User: The target is a bacterial plasmid maintenance system killer protein, and the binder is a nanobody, numbered sequentially rather than by an antibody scheme.

Target: MIRSFEDDDTEKVWDRKFVKGIGPELSKSAYKKLLLIDAATDINDLRIPPGNRLEKLVGDREGQHSIRINDQYRVCFIWKDGGADDVEICDYH

Starting nanobody: EVQLVESGGGLVQAGESLRLSCAASGSDGLIVAAGWYRQPPGKQREGVAAIDDDGNIDYAESVKGRFAISKANAKNTVYLQMNSLRPEDTAVYYCKVYRGPRWYWGQGTQVTVSS

Co-folded model of the target and the binder:
């Protein structure tokens, strides 16, 4: 279950609202990943689909996880107590 | 409500093959993604293989080259072809499927490989 968002743009994508700088394909793809995160009750649920490339992050984002949207973008979040906090669409090059 | 039925387990000799099936029943809906897990005797459940509709497939290192996961969307069924079976492959095998927005577990099927 998604409990909070890190930024307004990610929350708008969740609400299916227009976000300048997020095109319709990225918005749709990100929304599908947000749906997965909201439905999950255990972090290991997100290992399926395998295309999520579920990762536990290190360095500057230690304590977070991510799942892949495409080659450039991921959804990052803190997984705690069966839910996701600070959910954010992140640019990963 | 989605119900999953695993089949194809059994007792086989080392080096033989089995094909597991996991069929979704109940409400019509496509399996978007699926995986197989196994629980060896006295051990924790571990991932074996996973597949999705975008062409991604993952395998546990211990089964690469021997096991093949596939799915047939027309039959709403996921398969695990298990070749060159070894005694250490002995476990209860579970399918797990994603049919948005939920994951569903099968009840498990026993695979026993004797030497």

Where is the site?

Reply: It spans the target's helical residues Tyr31, Leu35, Leu36, Ala39, Asn44 to Arg47, Pro50 and Gly51, plus loop residues Ala40, Ile48 and Pro49. All structures and binding changes here are computed, not measured. Each step mutates the best design so far and is compared with it.

User: Take Pro101→Thr and Trp103→Thr in CDR3. Pro101 grazes target Ala39. Trp103 lies against target Leu36, Ala39, Ala40, Asp45, Leu46 and Ile48, hydrogen bonding to the Asp45 and Ile48 backbone. What happens?

Reply: The modelled interface deteriorates sharply, leaving no reliable pose. Threonine probably cannot cover the ring's broad footprint, though either mutation could contribute.

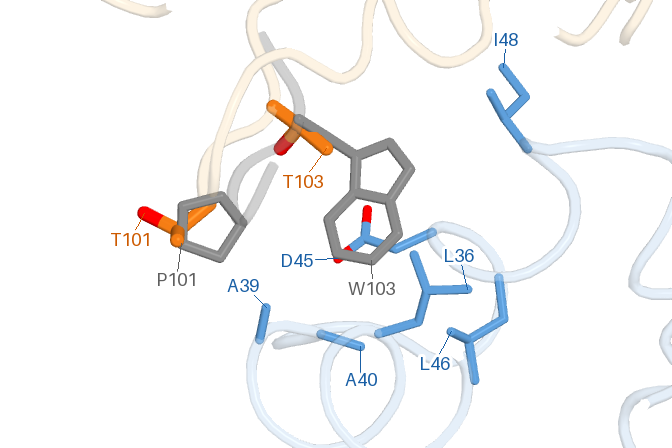
Trp103→Thr and Pro101→Thr overlaid on the earlier pose near target Ala39 and Ile48, with old side chains gray, new ones orange and target residues blue. Here and below, any dashes link polar atoms that lie close in one sampled model; the description keeps to bonds found in a majority of the models.

User: What about Ala34→Leu and Asp58→Glu? Ala34 brushes target Ile48, while Asp58 touches target Pro50 and forms a salt bridge with Arg53.

Reply: The pair is computed to be highly unfavorable, with no dependable placement. Glutamate keeps the charge, so added size at either position may be responsible.

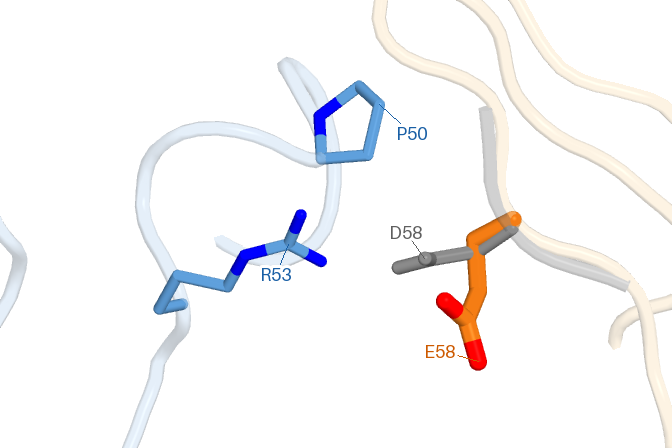
Asp58→Glu overlaid on the earlier pose, with target Pro50 and Arg53.

User: And Ala33→Gly with Trp103→Tyr? Ala33, in CDR1, rests on target Pro49, and Trp103 covers the patch around target Ala39 and Ile48.

Reply: This variant is expected to be a stronger binder and becomes the best design so far. Tyr103 gives up target Leu36 and Leu46 but keeps the other contacts, including the backbone hydrogen bonds. Gly33 only skims Ile48 and Pro49. A smaller polar aromatic may fit better, but neither mutation is isolated.

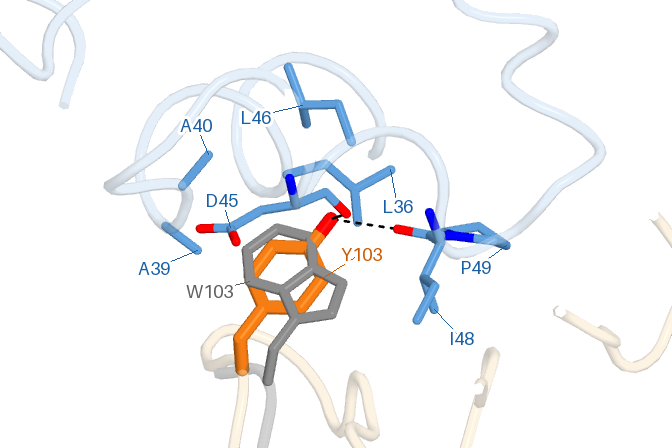
Trp103→Tyr with target Ala39, Ala40, Asp45 and Ile48.

User: Tyr98 in CDR3 leans on target Leu36. How does Tyr98→Leu fare?

Reply: It is expected to be a much weaker binder. Leu98 touches target Leu36 and Pro49, and Pro101 settles against target Leu35, but Tyr103 loses Ala40. The ring may help position CDR3, although the contacts hardly explain so large a drop.

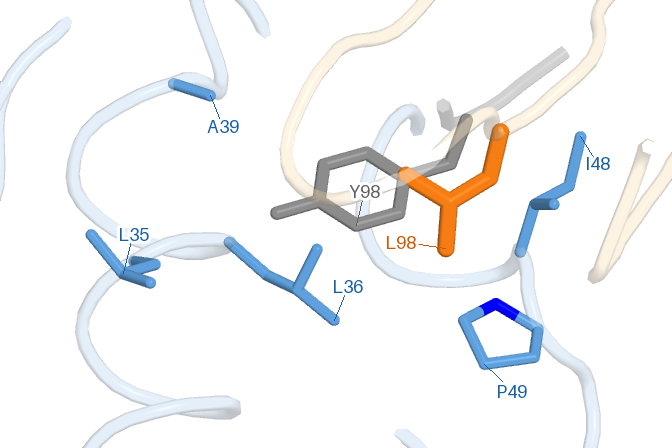
Tyr98→Leu with target Leu36 and Pro49.

User: What does Pro101→Arg do? The proline only brushes target Leu35 and Ala39.

Reply: The modelled interface improves, and Arg101 is carried forward. It packs against target Leu35, presumably using the hydrocarbon stretch of its side chain to reach farther than proline.

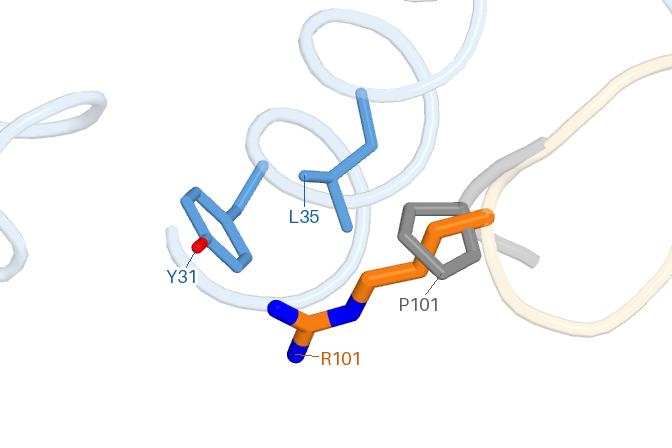
Pro101→Arg with target Tyr31 and Leu35.

User: And Gly33→Arg, where glycine skims target Ile48 and Pro49?

Reply: That is computed to be strongly unfavorable, and the pose becomes uncertain. There is probably no room for a long, charged side chain against this nonpolar loop.

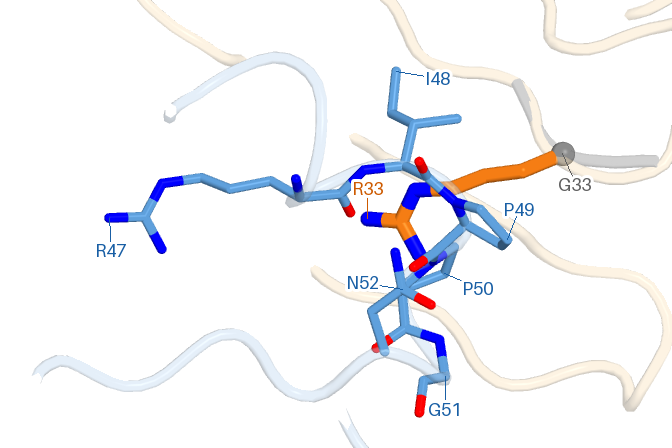
Gly33→Arg overlaid on the earlier pose, with target Ile48 and Pro49.

User: Consider Ala50→Leu, Ile51→Val, Asp52→Phe and Arg102→Trp. In CDR2, Ala50 sits on target Pro50 and Ile51 grazes it. Asp52 meets both target prolines and hydrogen bonds to the Gly51 backbone. Arg102 brushes target Ala39.

Reply: The modelled interface deteriorates badly, with no trustworthy arrangement. Phenylalanine cannot make aspartate's hydrogen bond, and extra bulk may crowd the prolines, but the effects are inseparable.

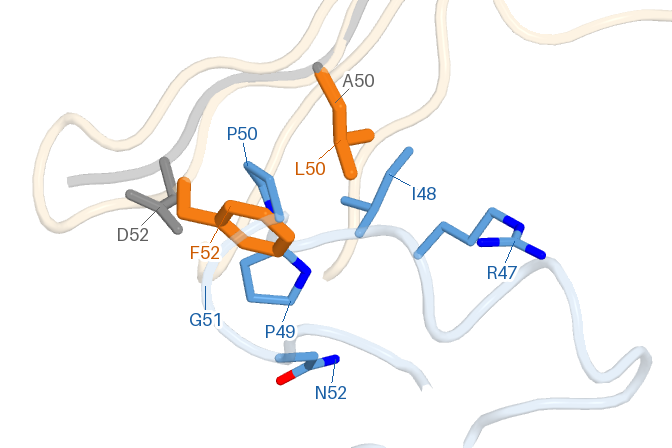
Asp52→Phe and Ala50→Leu overlaid on the earlier pose, with target Pro49, Pro50 and Gly51.

User: How about Ala50→Val, Asp52→Ser, Asp58→Glu and Tyr103→Leu? The first three positions touch target Pro50, Asp58 now only lightly, and Tyr103 bonds to the target's Asp45 and Ile48 backbone.

Reply: A far weaker binder is expected, without a credible pose. Losing tyrosine's ring and hydroxyl is one plausible cause, and disturbing CDR2 is another.

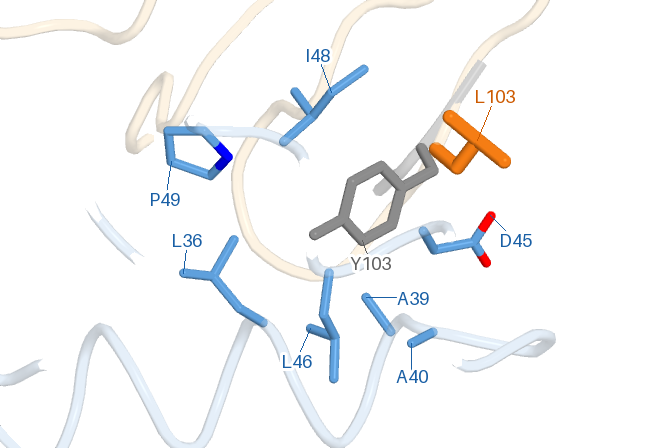
Tyr103→Leu overlaid on the earlier pose, with target Ala39, Asp45 and Ile48.

User: And Asp52→Met alone, at the contact with target Pro49, Pro50 and Gly51?

Reply: It is computed to be very unfavorable, and the nanobody finds no settled position. This suggests the spot needs a short hydrogen-bond acceptor for the Gly51 backbone more than extra hydrophobic surface.

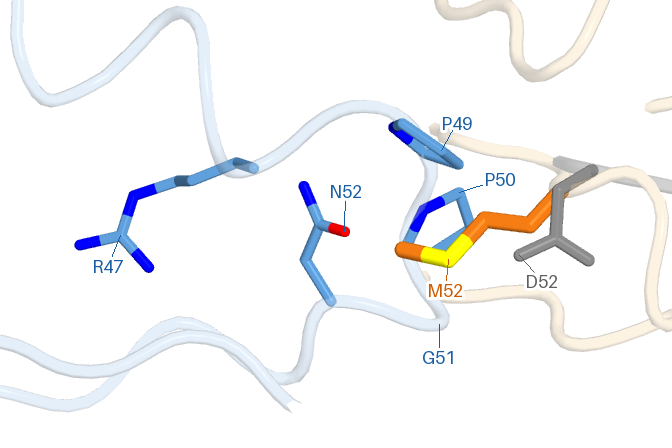
Asp52→Met overlaid on the earlier pose, with target Pro49, Pro50 and Gly51.

User: Lys96 in CDR3 lies against target Ile48 and forms a salt bridge with Asp45. What follows from Lys96→Ala?

Reply: The modelled interface deteriorates greatly. Ala96 loses target Asp45 and scarcely reaches Ile48. Framework Tyr37 gains packing and a backbone hydrogen bond with target Asn44, apparently too little compensation for the missing polar partner and packing.

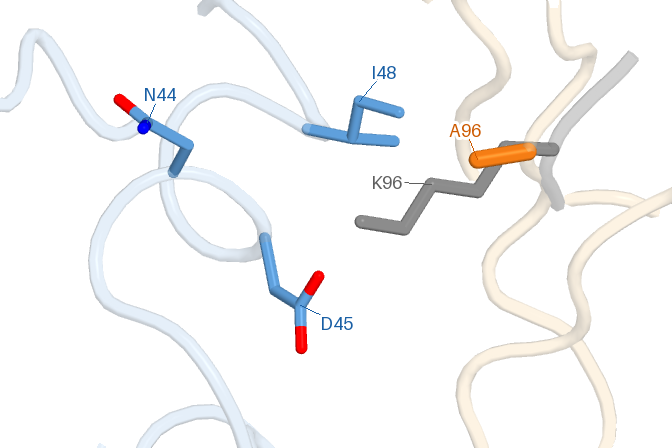
Lys96→Ala with target Asn44, Asp45 and Ile48.

User: What about Asp28→Ile and Gly33→Ala? Asp28 has no stable target contact, and Gly33 skims target Ile48 and Pro49.

Reply: The result is expected to be a much weaker binder. Ile28 makes no lasting contact, Ala33 rests on target Pro49, and Tyr37 hydrogen bonds to the target's Asn44 backbone. These contacts do not explain the loss.

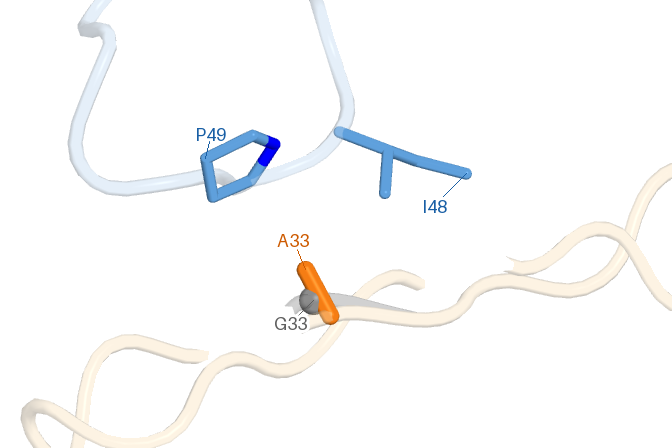
Gly33→Ala with target Ile48 and Pro49.

User: Take Gly33→Ala, Asp58→Lys, Lys96→Gln and Arg99→Met. Gly33 grazes target Ile48 and Pro49, Asp58 grazes Pro50, Lys96 engages Asp45 and Ile48, and Arg99 has no stable contact.

Reply: Together they are computed to be favorable, giving a new best design so far. Ala33 rests on target Pro49, Lys58 only brushes Pro50, and Met99 has no steady contact. Gln96 hydrogen bonds to target Asp45 and packs against Ile48, suggesting that a neutral polar partner suffices. No single mutation can be credited, but Ala33 is evidently tolerated here.

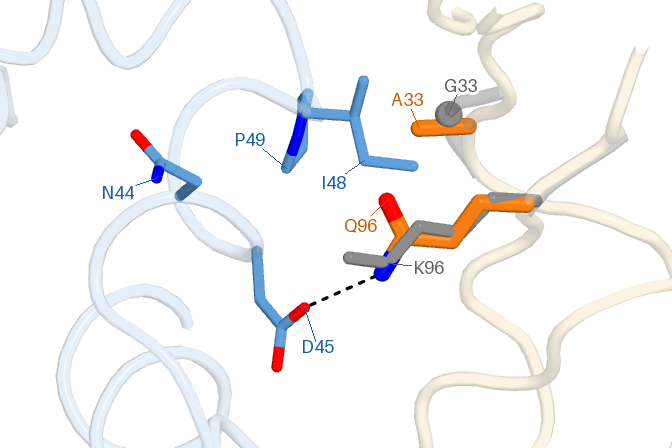
Lys96→Gln and Gly33→Ala with target Asp45, Ile48 and Pro49.

User: And Gly35→Ile with Tyr103→Gly? Gly35 lightly touches target Ile48, while Tyr103 contacts Ala39, Ala40, Asp45 and Ile48.

Reply: The modelled interface deteriorates severely, and no convincing pose remains. Glycine removes the ring entirely, while isoleucine may crowd target Ile48.

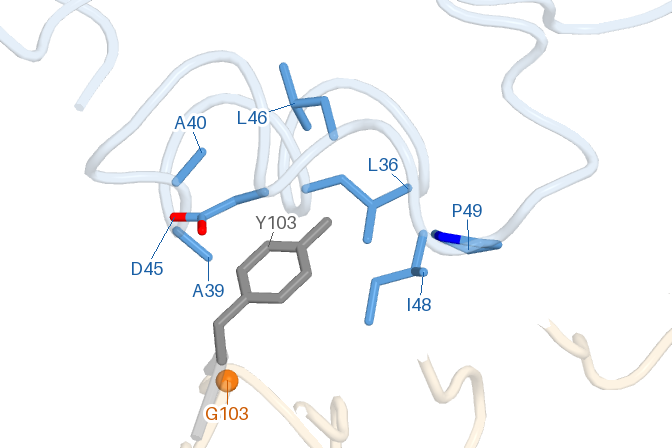
Tyr103→Gly overlaid on the earlier pose, with target Ala39, Asp45 and Ile48.

User: How do Gly35→Leu, Ala50→Leu, Ile51→Thr and Tyr103→Arg fare? Gly35 and Tyr103 border target Ile48, and Ala50 and Ile51 touch target Pro50.

Reply: They are computed to be highly unfavorable, with no reliable docking. Arginine may be a poor substitute for a ring on this largely nonpolar patch, or the leucines may not fit.

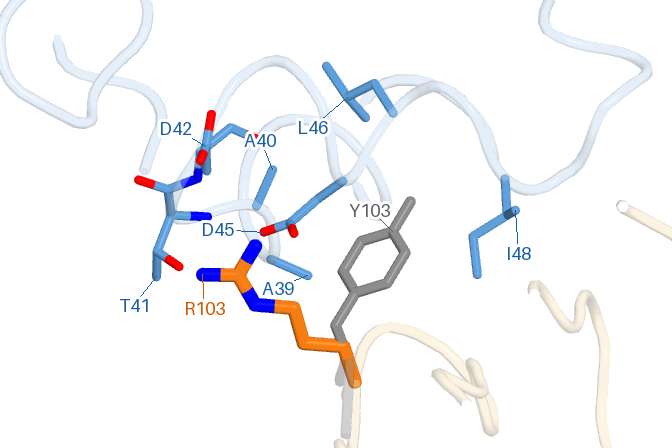
Tyr103→Arg overlaid on the earlier pose, with target Ala39, Asp45 and Ile48.

User: What about Ala33→Asn, Ala34→Phe, Ala50→Leu and Asp52→Leu? The alanines meet target Pro49, Ile48 and Pro50 respectively, and Asp52 bonds to target Gly51.

Reply: This variant is expected to be a far weaker binder, and its placement is unresolved. Enlarging the alanines and removing the hydrogen-bond acceptor probably spoils the close fit around the target loop.

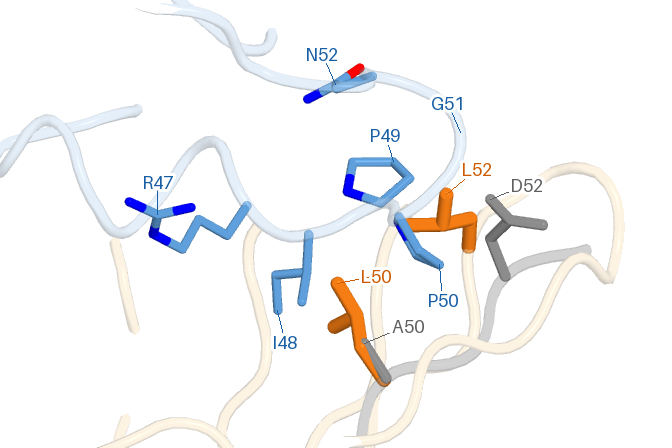
Asp52→Leu and Ala50→Leu overlaid on the earlier pose, with target Pro49, Pro50 and Gly51.

User: And Gln96→Trp with Arg101→Val? Gln96 engages target Asp45 and Ile48, and Arg101 lies against target Leu35.

Reply: The modelled interface deteriorates steeply, with no dependable pose. Tryptophan may be too bulky beside Asp45, and valine too short to reach Leu35.

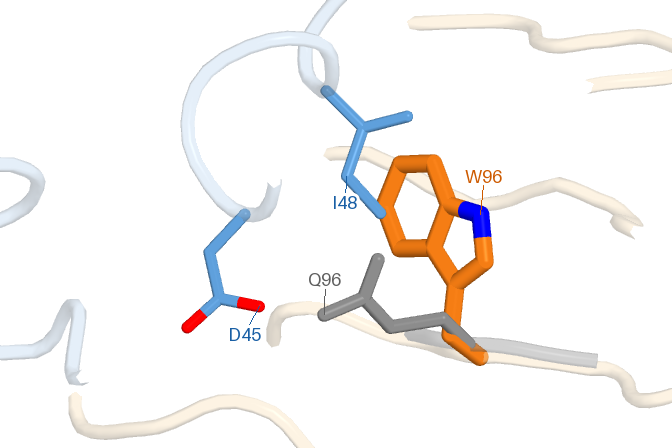
Gln96→Trp overlaid on the earlier pose, with target Asp45 and Ile48.

User: Which design is best overall, and what does this target want?

Reply: The best carries Asp58→Lys, Lys96→Gln, Arg99→Met, Pro101→Arg and Trp103→Tyr, with position 33 back to alanine. Its interface is modelled with confidence, and it is expected to be a much stronger binder than the start.

Final nanobody: EVQLVESGGGLVQAGESLRLSCAASGSDGLIVAAGWYRQPPGKQREGVAAIDDDGNIKYAESVKGRFAISKANAKNTVYLQMNSLRPEDTAVYYCQVYMGRRYYWGQGTQVTVSS

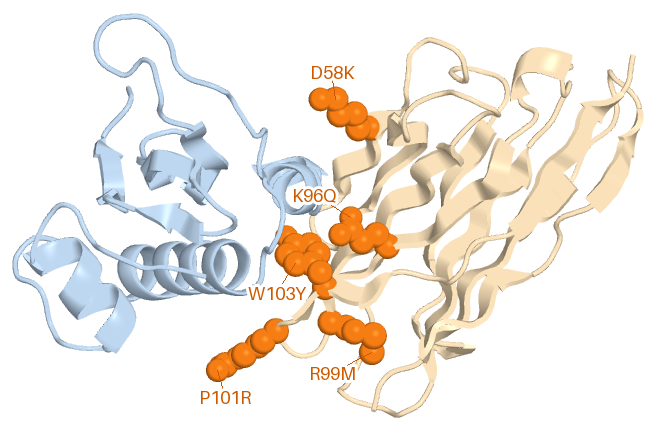
The final complex, target pale blue and nanobody pale orange, with side chains that differ from the start as orange spheres.

In CDR3, the predictions favor a hydrogen-bonding aromatic at 103 for the target's Ala39, Ala40, Asp45 and Ile48 patch, tyrosine at 98 against Leu36, arginine at 101 against Leu35, and a long polar side chain at 96 for Asp45. Around the target's Pro49, Pro50 and Gly51, they favor small nanobody residues at 33 and 50, Asp52 bonding to the backbone, and the unchanged Asn56 alongside.

Single mutations argue against arginine at 33, methionine at 52, alanine at 96 and leucine at 98. The predictions also disfavor bulk at 34, 35 and 50 and losing the ring at 103, though that evidence comes only from combined mutations.